Q: A binder has to strip water from the surface it covers and repay that cost with close fit and hydrogen bonds. How can a nanobody do that at a site where greasy side chains, charges and backbone all lie close together? The target is a PepSY domain-containing protein from Sphingomonadaceae, possibly just one domain of it.

Target sequence: MINLNDASRRSALFRAIRDAGLACQNVIQAERLPDEKEGPVWRAQCEDKSYHLVIVQADGTANVVSRTR

Starting nanobody: QVQLVESGGGLVQVGGSLRLSCVVSGSISSFYDMGWYRQAPGKRREMVADIYSDGSTNYAGSVKGRFTISRDNAKKTSYLQMNNVKPEDTGVYYCRLDSLAEYWGQGTQVTVSS

Structure prediction before any mutation:
């Protein structure tokens, strides 16, 4: 079965956002967006309703960009 | 570059045991799930076992009670212990890692002979 456990994904997004120095108590929602040239792109919503894009690079590292929505 | 390398495949007699390993190299999130899938010739790749970052597991019905998945987070390694193997277990076994992206190994052949 393809990965049905979303908790690991939310934890990975949370860690990436915190490692980027951004405030986030918890990731409550994650949405996969169309891939960029680098790789998968995720839109994460934190508990305070802030949004961050998490862009997975070819080497496996994550680049994080904050968004208004 | 993230790579998954399977090892431990080979020939095993019906009723025997075999242990597969999958080592992850490269930069990844500290939170990831791992799994083992298999594919016999002419068939679709099917799930065998998953192990999640919290240590919980899930098994295909055809392998419950015979196969055990485990992981060693310090070594970034997943293991599949295959016991009481059957001819139906023959195929190429692939390691899978899932986190913010999906990664697959190249596969290791397991052949069950009578």
């Amino acid at each position: 079965m393809i990965n049905l456990n979303d908790a690991s994904r939310r934890s990975a997004l949370f860690r990436a956002i915190r490692d980027a120095g951004l405030a986030c108590q918890n990731v409550i929602q994650a949405e996969r967006l169309p891939d960029e040239k680098e790789g998968p792109v995720w839109r994460a919503q934190c508990e305070d309703k802030s949004y961050h894009l998490v862009i997975v690079q070819a080497d496996g590292t994550a680049n994080v960009v904050s968004r208004t929505r | 570059q993230v790579q998954l390398v399977e090892s431990g495949g080979g020939l095993v007699q019906v009723g025997g045991s075999l242990r597969l390993s999958c080592v992850v190299s490269g930069s990844i999130s500290s939170f990831y799930d791992m799994g083992w899938y298999r594919q016999a010739p002419g068939k679709r790749r099917e799930m065998v076992a998953d192990i999640y970052s919290d240590g919980s597991t899930n098994y295909a019905g055809s392998v419950k009670g015979r196969f055990t998945i485990s992981r060693d987070n310090a070594k970034k390694t997943s293991y599949l212990q295959m016991n009481n193997v059957k001819p139906e277990d023959t195929g190429v076994y692939y390691c899978r890692l899932d986190s913010l992206a999906e990664y697959w190994g190249q596969g290791t052949q397991v052949t069950v002979s009578s």

A: The starting nanobody, our initial baseline, has no reliably predicted position on the target. All structures and binding effects here come from computation, not measurement. Residues are numbered sequentially along each chain, without an antibody scheme.

Q: What verdict would you give S53R with L100I?

A: Unfavourable; predicted binding goes down. The binder's CDR2 loop trades a small hydroxyl for a long, positive side chain, and its CDR3 leucine becomes a differently branched isomer. Neither design docks convincingly, so contacts cannot explain the loss.

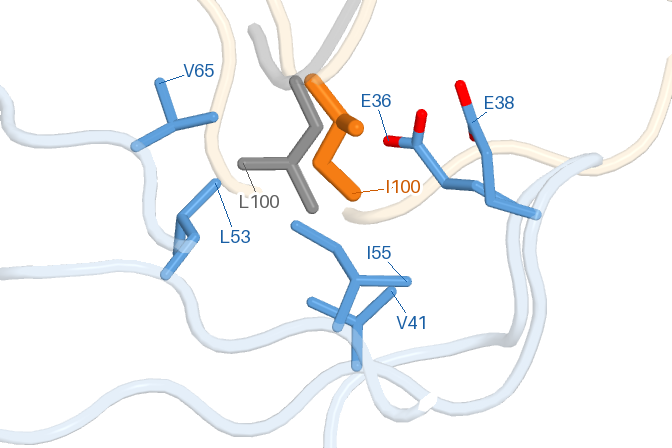
L100I near target Val41, Leu53 and Ile55, with the old binder laid onto the new pose, the old side chain gray, the new one orange and target residues blue. In every panel, a dashed line is a polar contact in that particular model; the description keeps to bonds found in a majority of the models.

Q: Would the D98L mutant be preferred over the baseline?

A: No, the baseline is predicted to bind better. Leucine removes a negative charge from CDR3 and adds nonpolar surface, but the binder's placement stays uncertain.

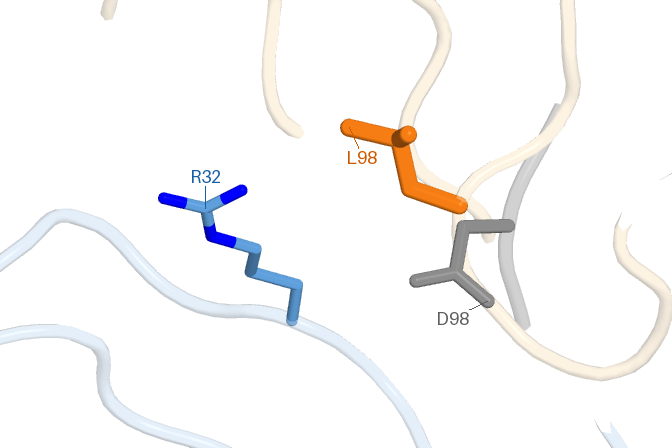
D98L near target Arg32, with the old binder laid onto the new pose.

Q: What's the likely effect of D50E with Y103N?

A: A predicted loss in binding. The acid in CDR2 grows by one carbon, and a CDR3 ring becomes a small amide. There are no dependable contacts to say why this is worse.

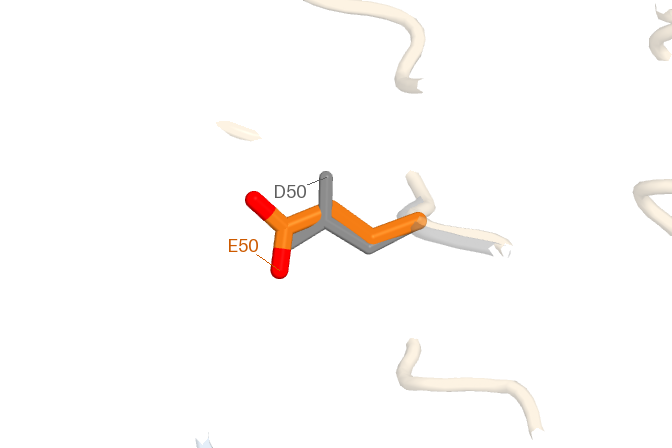
D50E, with the old binder overlaid on the new pose and no target residue close enough to draw.

Q: How would you judge D98V with A101I?

A: Unfavourable; computed binding falls. Both mutations put branched hydrocarbon into CDR3, yet the greasier loop finds no definite site.

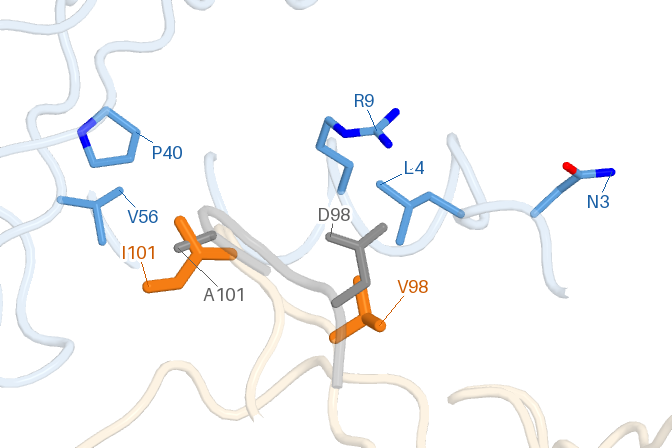
D98V and A101I with target Leu4, Arg9, Pro40 and Val56.

Q: Would F31Y with D33L beat the baseline?

A: No, the baseline is expected to bind better. CDR1 gains a hydroxyl and loses a charge, and how it meets the target remains unresolved.

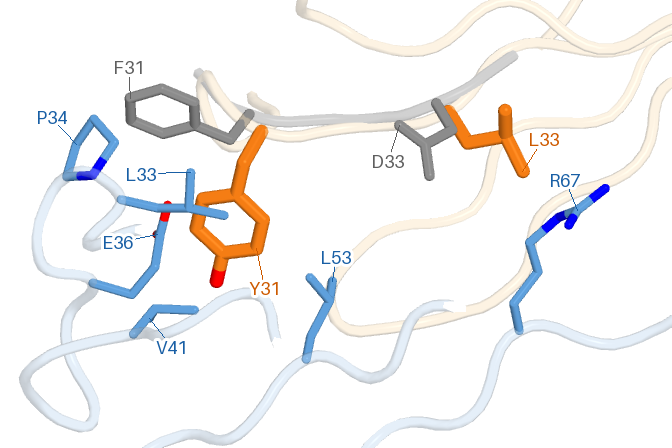
F31Y and D33L near target Leu33, Pro34 and Val41, with the old binder overlaid on the new pose.

Q: What should I expect from D50R with L100Y?

A: Weaker predicted binding. One mutation reverses a CDR2 charge and the other puts a phenol ring in CDR3. With no trustworthy docking, the cause is unclear.

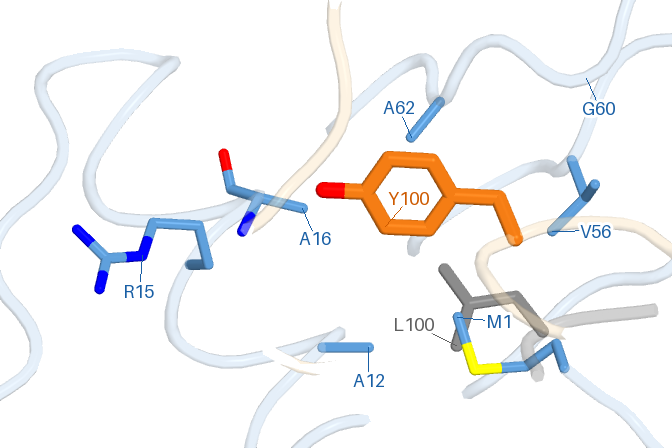
L100Y with target Ala12, Arg15, Ala16 and Val56.

Q: What's your verdict on D33G with L100F?

A: Unfavourable; modelled binding drops. Glycine removes the CDR1 acid and loosens the backbone, while phenylalanine enlarges CDR3. The complex is too uncertain to blame either.

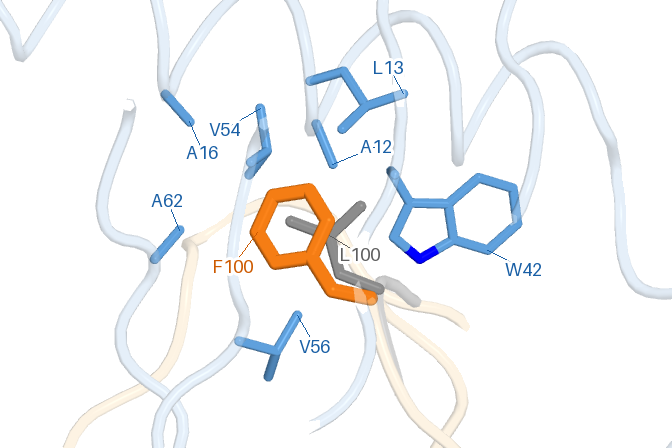
L100F with target Ala12, Leu13, Trp42 and Val56.

Q: Is D33L with L100F preferable to the baseline?

A: No, the predictions favor the baseline. Pairing the same phenylalanine with leucine in place of glycine still gives no settled binding mode.

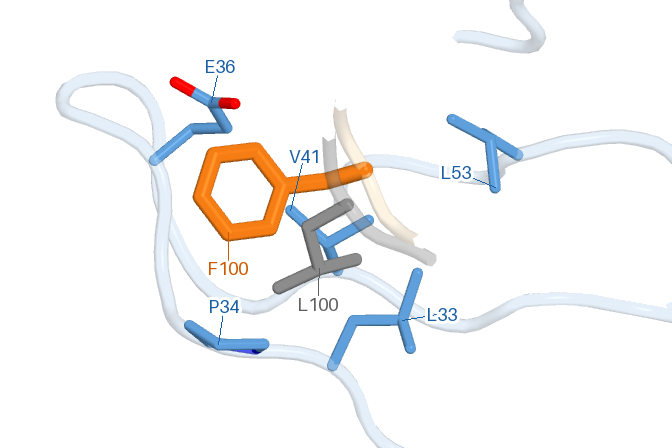
L100F near target Leu33, Val41 and Leu53, with the old binder laid onto the new pose.

Q: What's the likely effect of D33P with Y52G?

A: A loss in computed binding. Proline restricts the CDR1 backbone, and glycine removes a ring from CDR2. Again no reliable contacts explain the result, and the starting sequence remains the baseline.

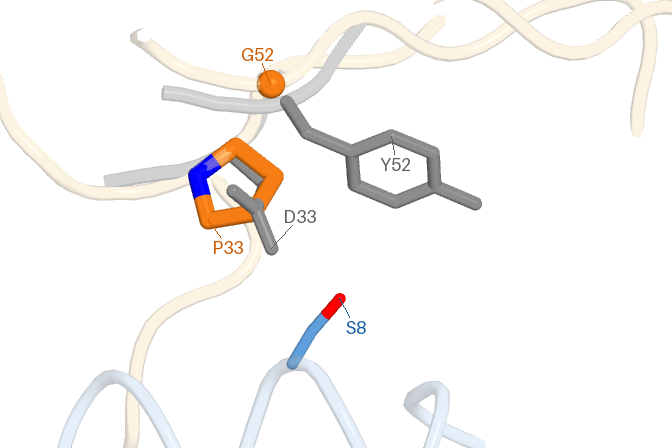
D33P and Y52G near target Ser8, with the old binder overlaid on the new pose.

Q: What verdict would you give S27H with S29Y?

A: Strongly favourable; predicted binding rises sharply, and both mutations enter the baseline. With two CDR1 serines replaced by rings, the previously unplaced binder takes a defined position. Its His27 rests against target Gly60 and Thr61. Its Tyr29 spans the target's helix, at Ala12, Arg15 and Ala16, and a strand, at Thr61 and Ala62, hydrogen-bonding to the Ala62 backbone.

The target's glycine and alanines plausibly leave room for rings to lie close and reach backbone that serine cannot. The mutations arrive together, so their shares of the gain are unknown.

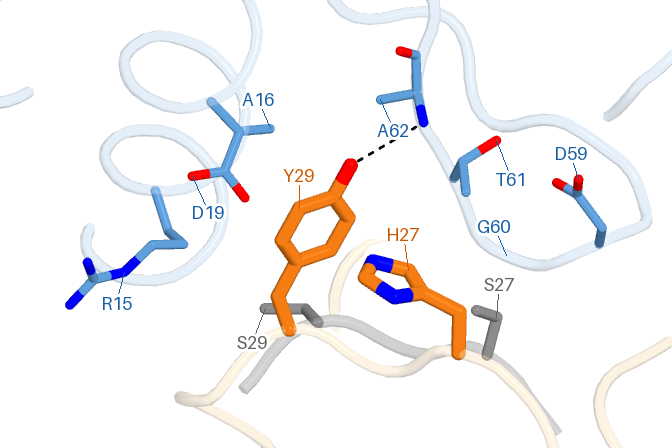
S27H and S29Y with target Arg15, Ala16, Gly60, Thr61 and Ala62.

Q: Would S30P be preferred over this baseline?

A: Yes, it is predicted to bind better, and it is carried forward. The binder's Ser30 has no consistent partner, whereas Pro30 sits against target Arg15. Proline may offer a nonpolar face to the arginine's long side chain, and may also steady the loop beside the binder's Tyr29.

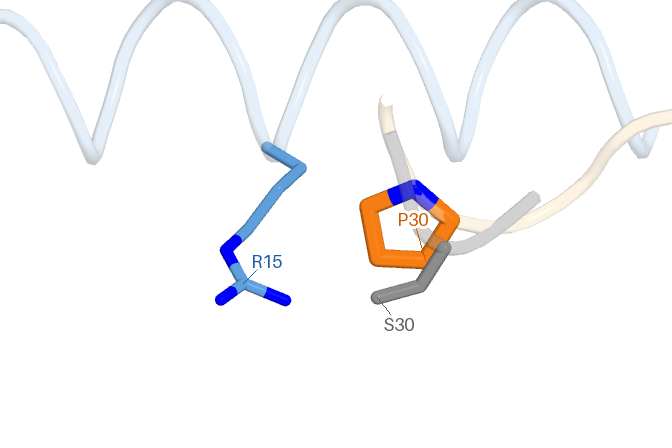
S30P beside target Arg15.

Q: What's the likely effect of R96W with S99W?

A: A large predicted loss. In the baseline, binder Arg96 makes no lasting contact and Ser99 only grazes target Arg9. With two tryptophans in CDR3, the defined docking disappears. Their bulk may crowd the interface or reshape the loop, but no contacts establish that.

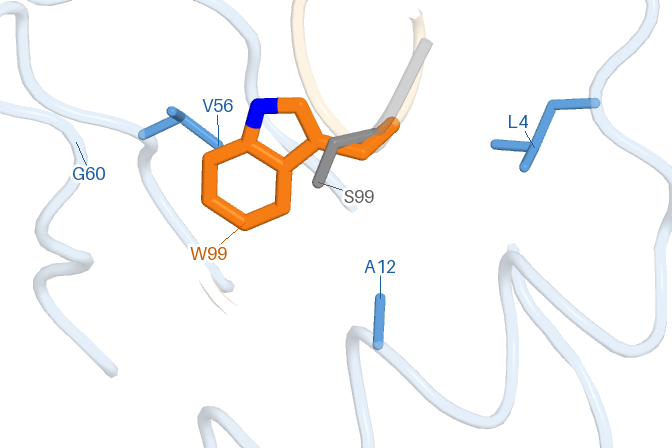
S99W with target Leu4, Ala12, Val56 and Gly60.

Q: How would you judge P30Y with D98F?

A: Very unfavourable; computed binding falls steeply. The binder's Pro30 lies against target Arg15, which Tyr30 only brushes. Its Asp98 lies against target Leu4, whereas Phe98 just skims target Asn5. Binder Phe31 also loses its contact with target Ser8. Larger side chains make less contact here, suggesting that one or both fit poorly.

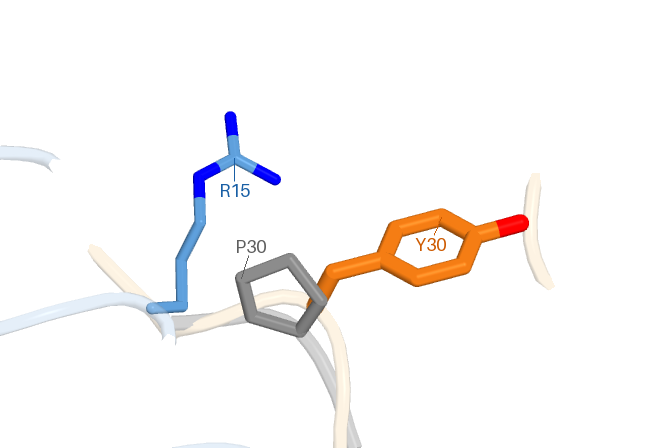
P30Y beside target Arg15.

Q: Would R96Y be preferred over the baseline?

A: No; neither is predicted to bind appreciably better, so Arg96 stays. Neither arginine nor tyrosine at this CDR3 position holds a contact with the target, which may explain the tolerance. Binder Tyr29 picks up target Ala12, a contact that seems to come and go, with no clear benefit.

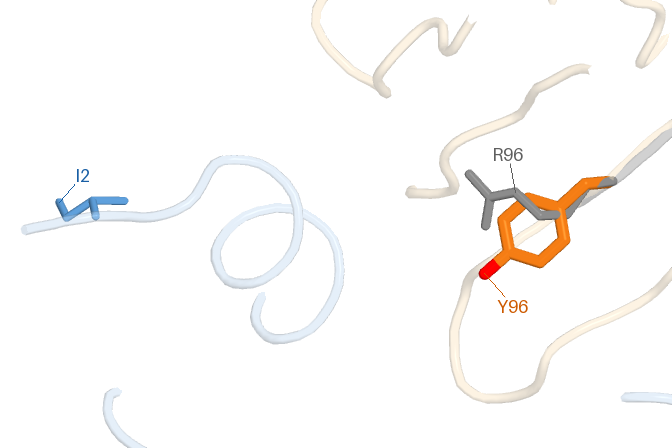
R96Y near target Ile2.

Q: What should I expect from Y29E?

A: A large loss in modelled binding. The binder's Tyr29 fits against target Arg15, Ala16, Thr61 and Ala62 and donates a hydrogen bond or accepts one at the Ala62 backbone. Glu29 gives these up and brings its negative charge near target Asp19. Binder His27 also loses its packing and hydrogen bond with target Gly60, and a new contact between binder Phe31 and target Ala12 does not compensate. The missing ring and charge repulsion probably both matter.

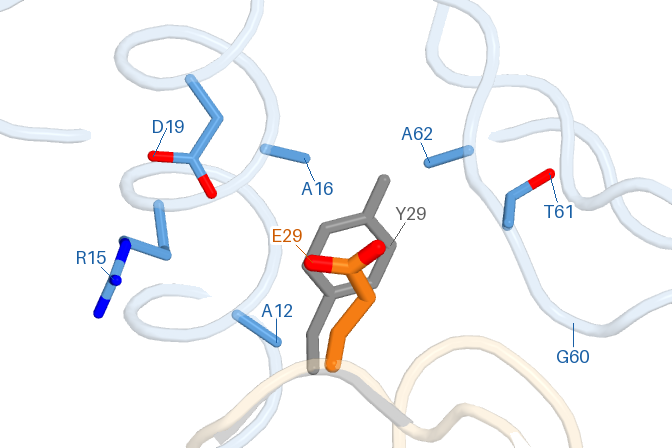
Y29E with target Arg15, Ala16, Asp19 and Ala62.

Q: What's your verdict on D33Y?

A: Very unfavourable; predicted binding goes far down. The binder's Asp33 lightly touches target Leu4, Asn5 and Ser8, while Tyr33 keeps no stable contact. Nearby, binder Phe31 comes away from target Ser8 and Ser11. The damage may therefore be indirect, with the mutation disturbing how CDR1 meets the helix.

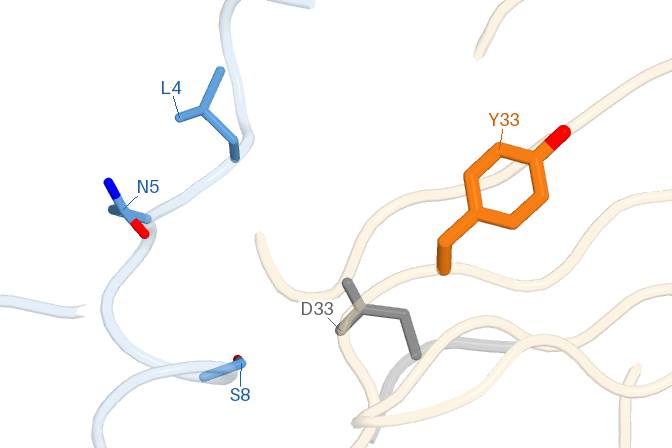
D33Y with target Leu4, Asn5 and Ser8.

Q: Would D98L with S99G be preferred over the baseline?

A: Yes, it is predicted to bind far better and becomes the baseline. Where binder Asp98 meets target Leu4, Leu98 settles against target Met1 and Asn3. Binder Ser99's glancing contact with target Arg9 gives way to an equally light one between Gly99 and target Leu4. In CDR1, His27 gains a backbone-to-backbone hydrogen bond with target Asp59, and Phe31 adds contact with target Ala12.

Leucine plausibly suits the nonpolar methionine, and glycine may let CDR3 bend into place. D98L alone is unfavourable in the starting sequence, so any benefit from it may depend on Gly99, the remodelled CDR1, or both.

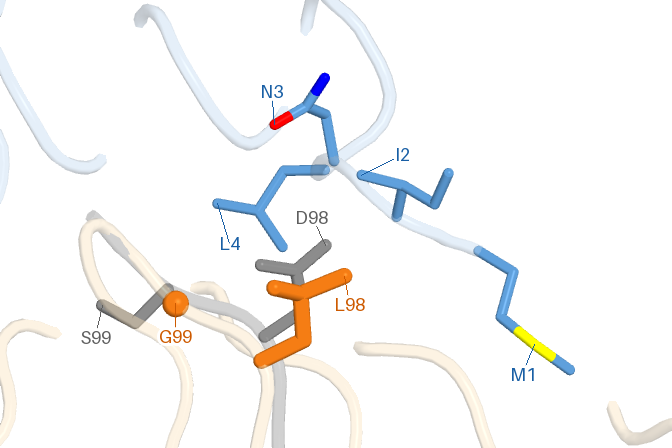
D98L and S99G with target Met1, Ile2, Asn3 and Leu4.

Q: Which design is best overall?

A: The one carrying S27H, S29Y, S30P, D98L and S99G, which has a confidently modelled interface and far better predicted binding than the start.

Final nanobody: QVQLVESGGGLVQVGGSLRLSCVVSGHIYPFYDMGWYRQAPGKRREMVADIYSDGSTNYAGSVKGRFTISRDNAKKTSYLQMNNVKPEDTGVYYCRLLGLAEYWGQGTQVTVSS

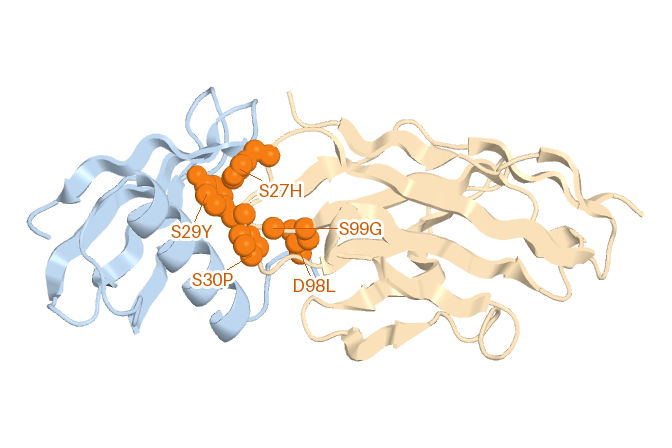
The final complex, with the target pale blue, the binder pale orange and side chains that differ from the start as orange spheres.

Q: What does this target want from a binder?

A: The predictions favor a CDR1 that lays rings across the target's helix and the neighbouring loop and strand. The binder's His27 and Tyr29 combine packing with hydrogen bonds to target backbone, its compact Pro30 meets target Arg15, and its Phe31 covers target Ser8, Ser11 and Ala12.

In CDR3 they favor modest nonpolar side chains around a glycine at 99. Binder Leu98 meets the target's N-terminal end, and Ala101 touches target Pro40. Binder Leu100 nestles among target Ala12, Leu13, Trp42 and Val56, with its backbone hydrogen-bonded to that tryptophan. Further hydrogen bonds join binder Ser53 to target Ser8, binder Arg96 to the backbone of target Met1, and the backbones of binder Val2 and target Ala58.

The predictions argue against an acid at binder position 29, close to target Asp19, and against tyrosine at binder position 33. Large aromatics at binder positions 30 and 98, or 96 and 99, also fare badly, though that evidence comes only from pairs. Extra hydrophobic surface alone is not enough: the computed gains come with side chains that fit the local shape and with hydrogen bonds to the target's backbone.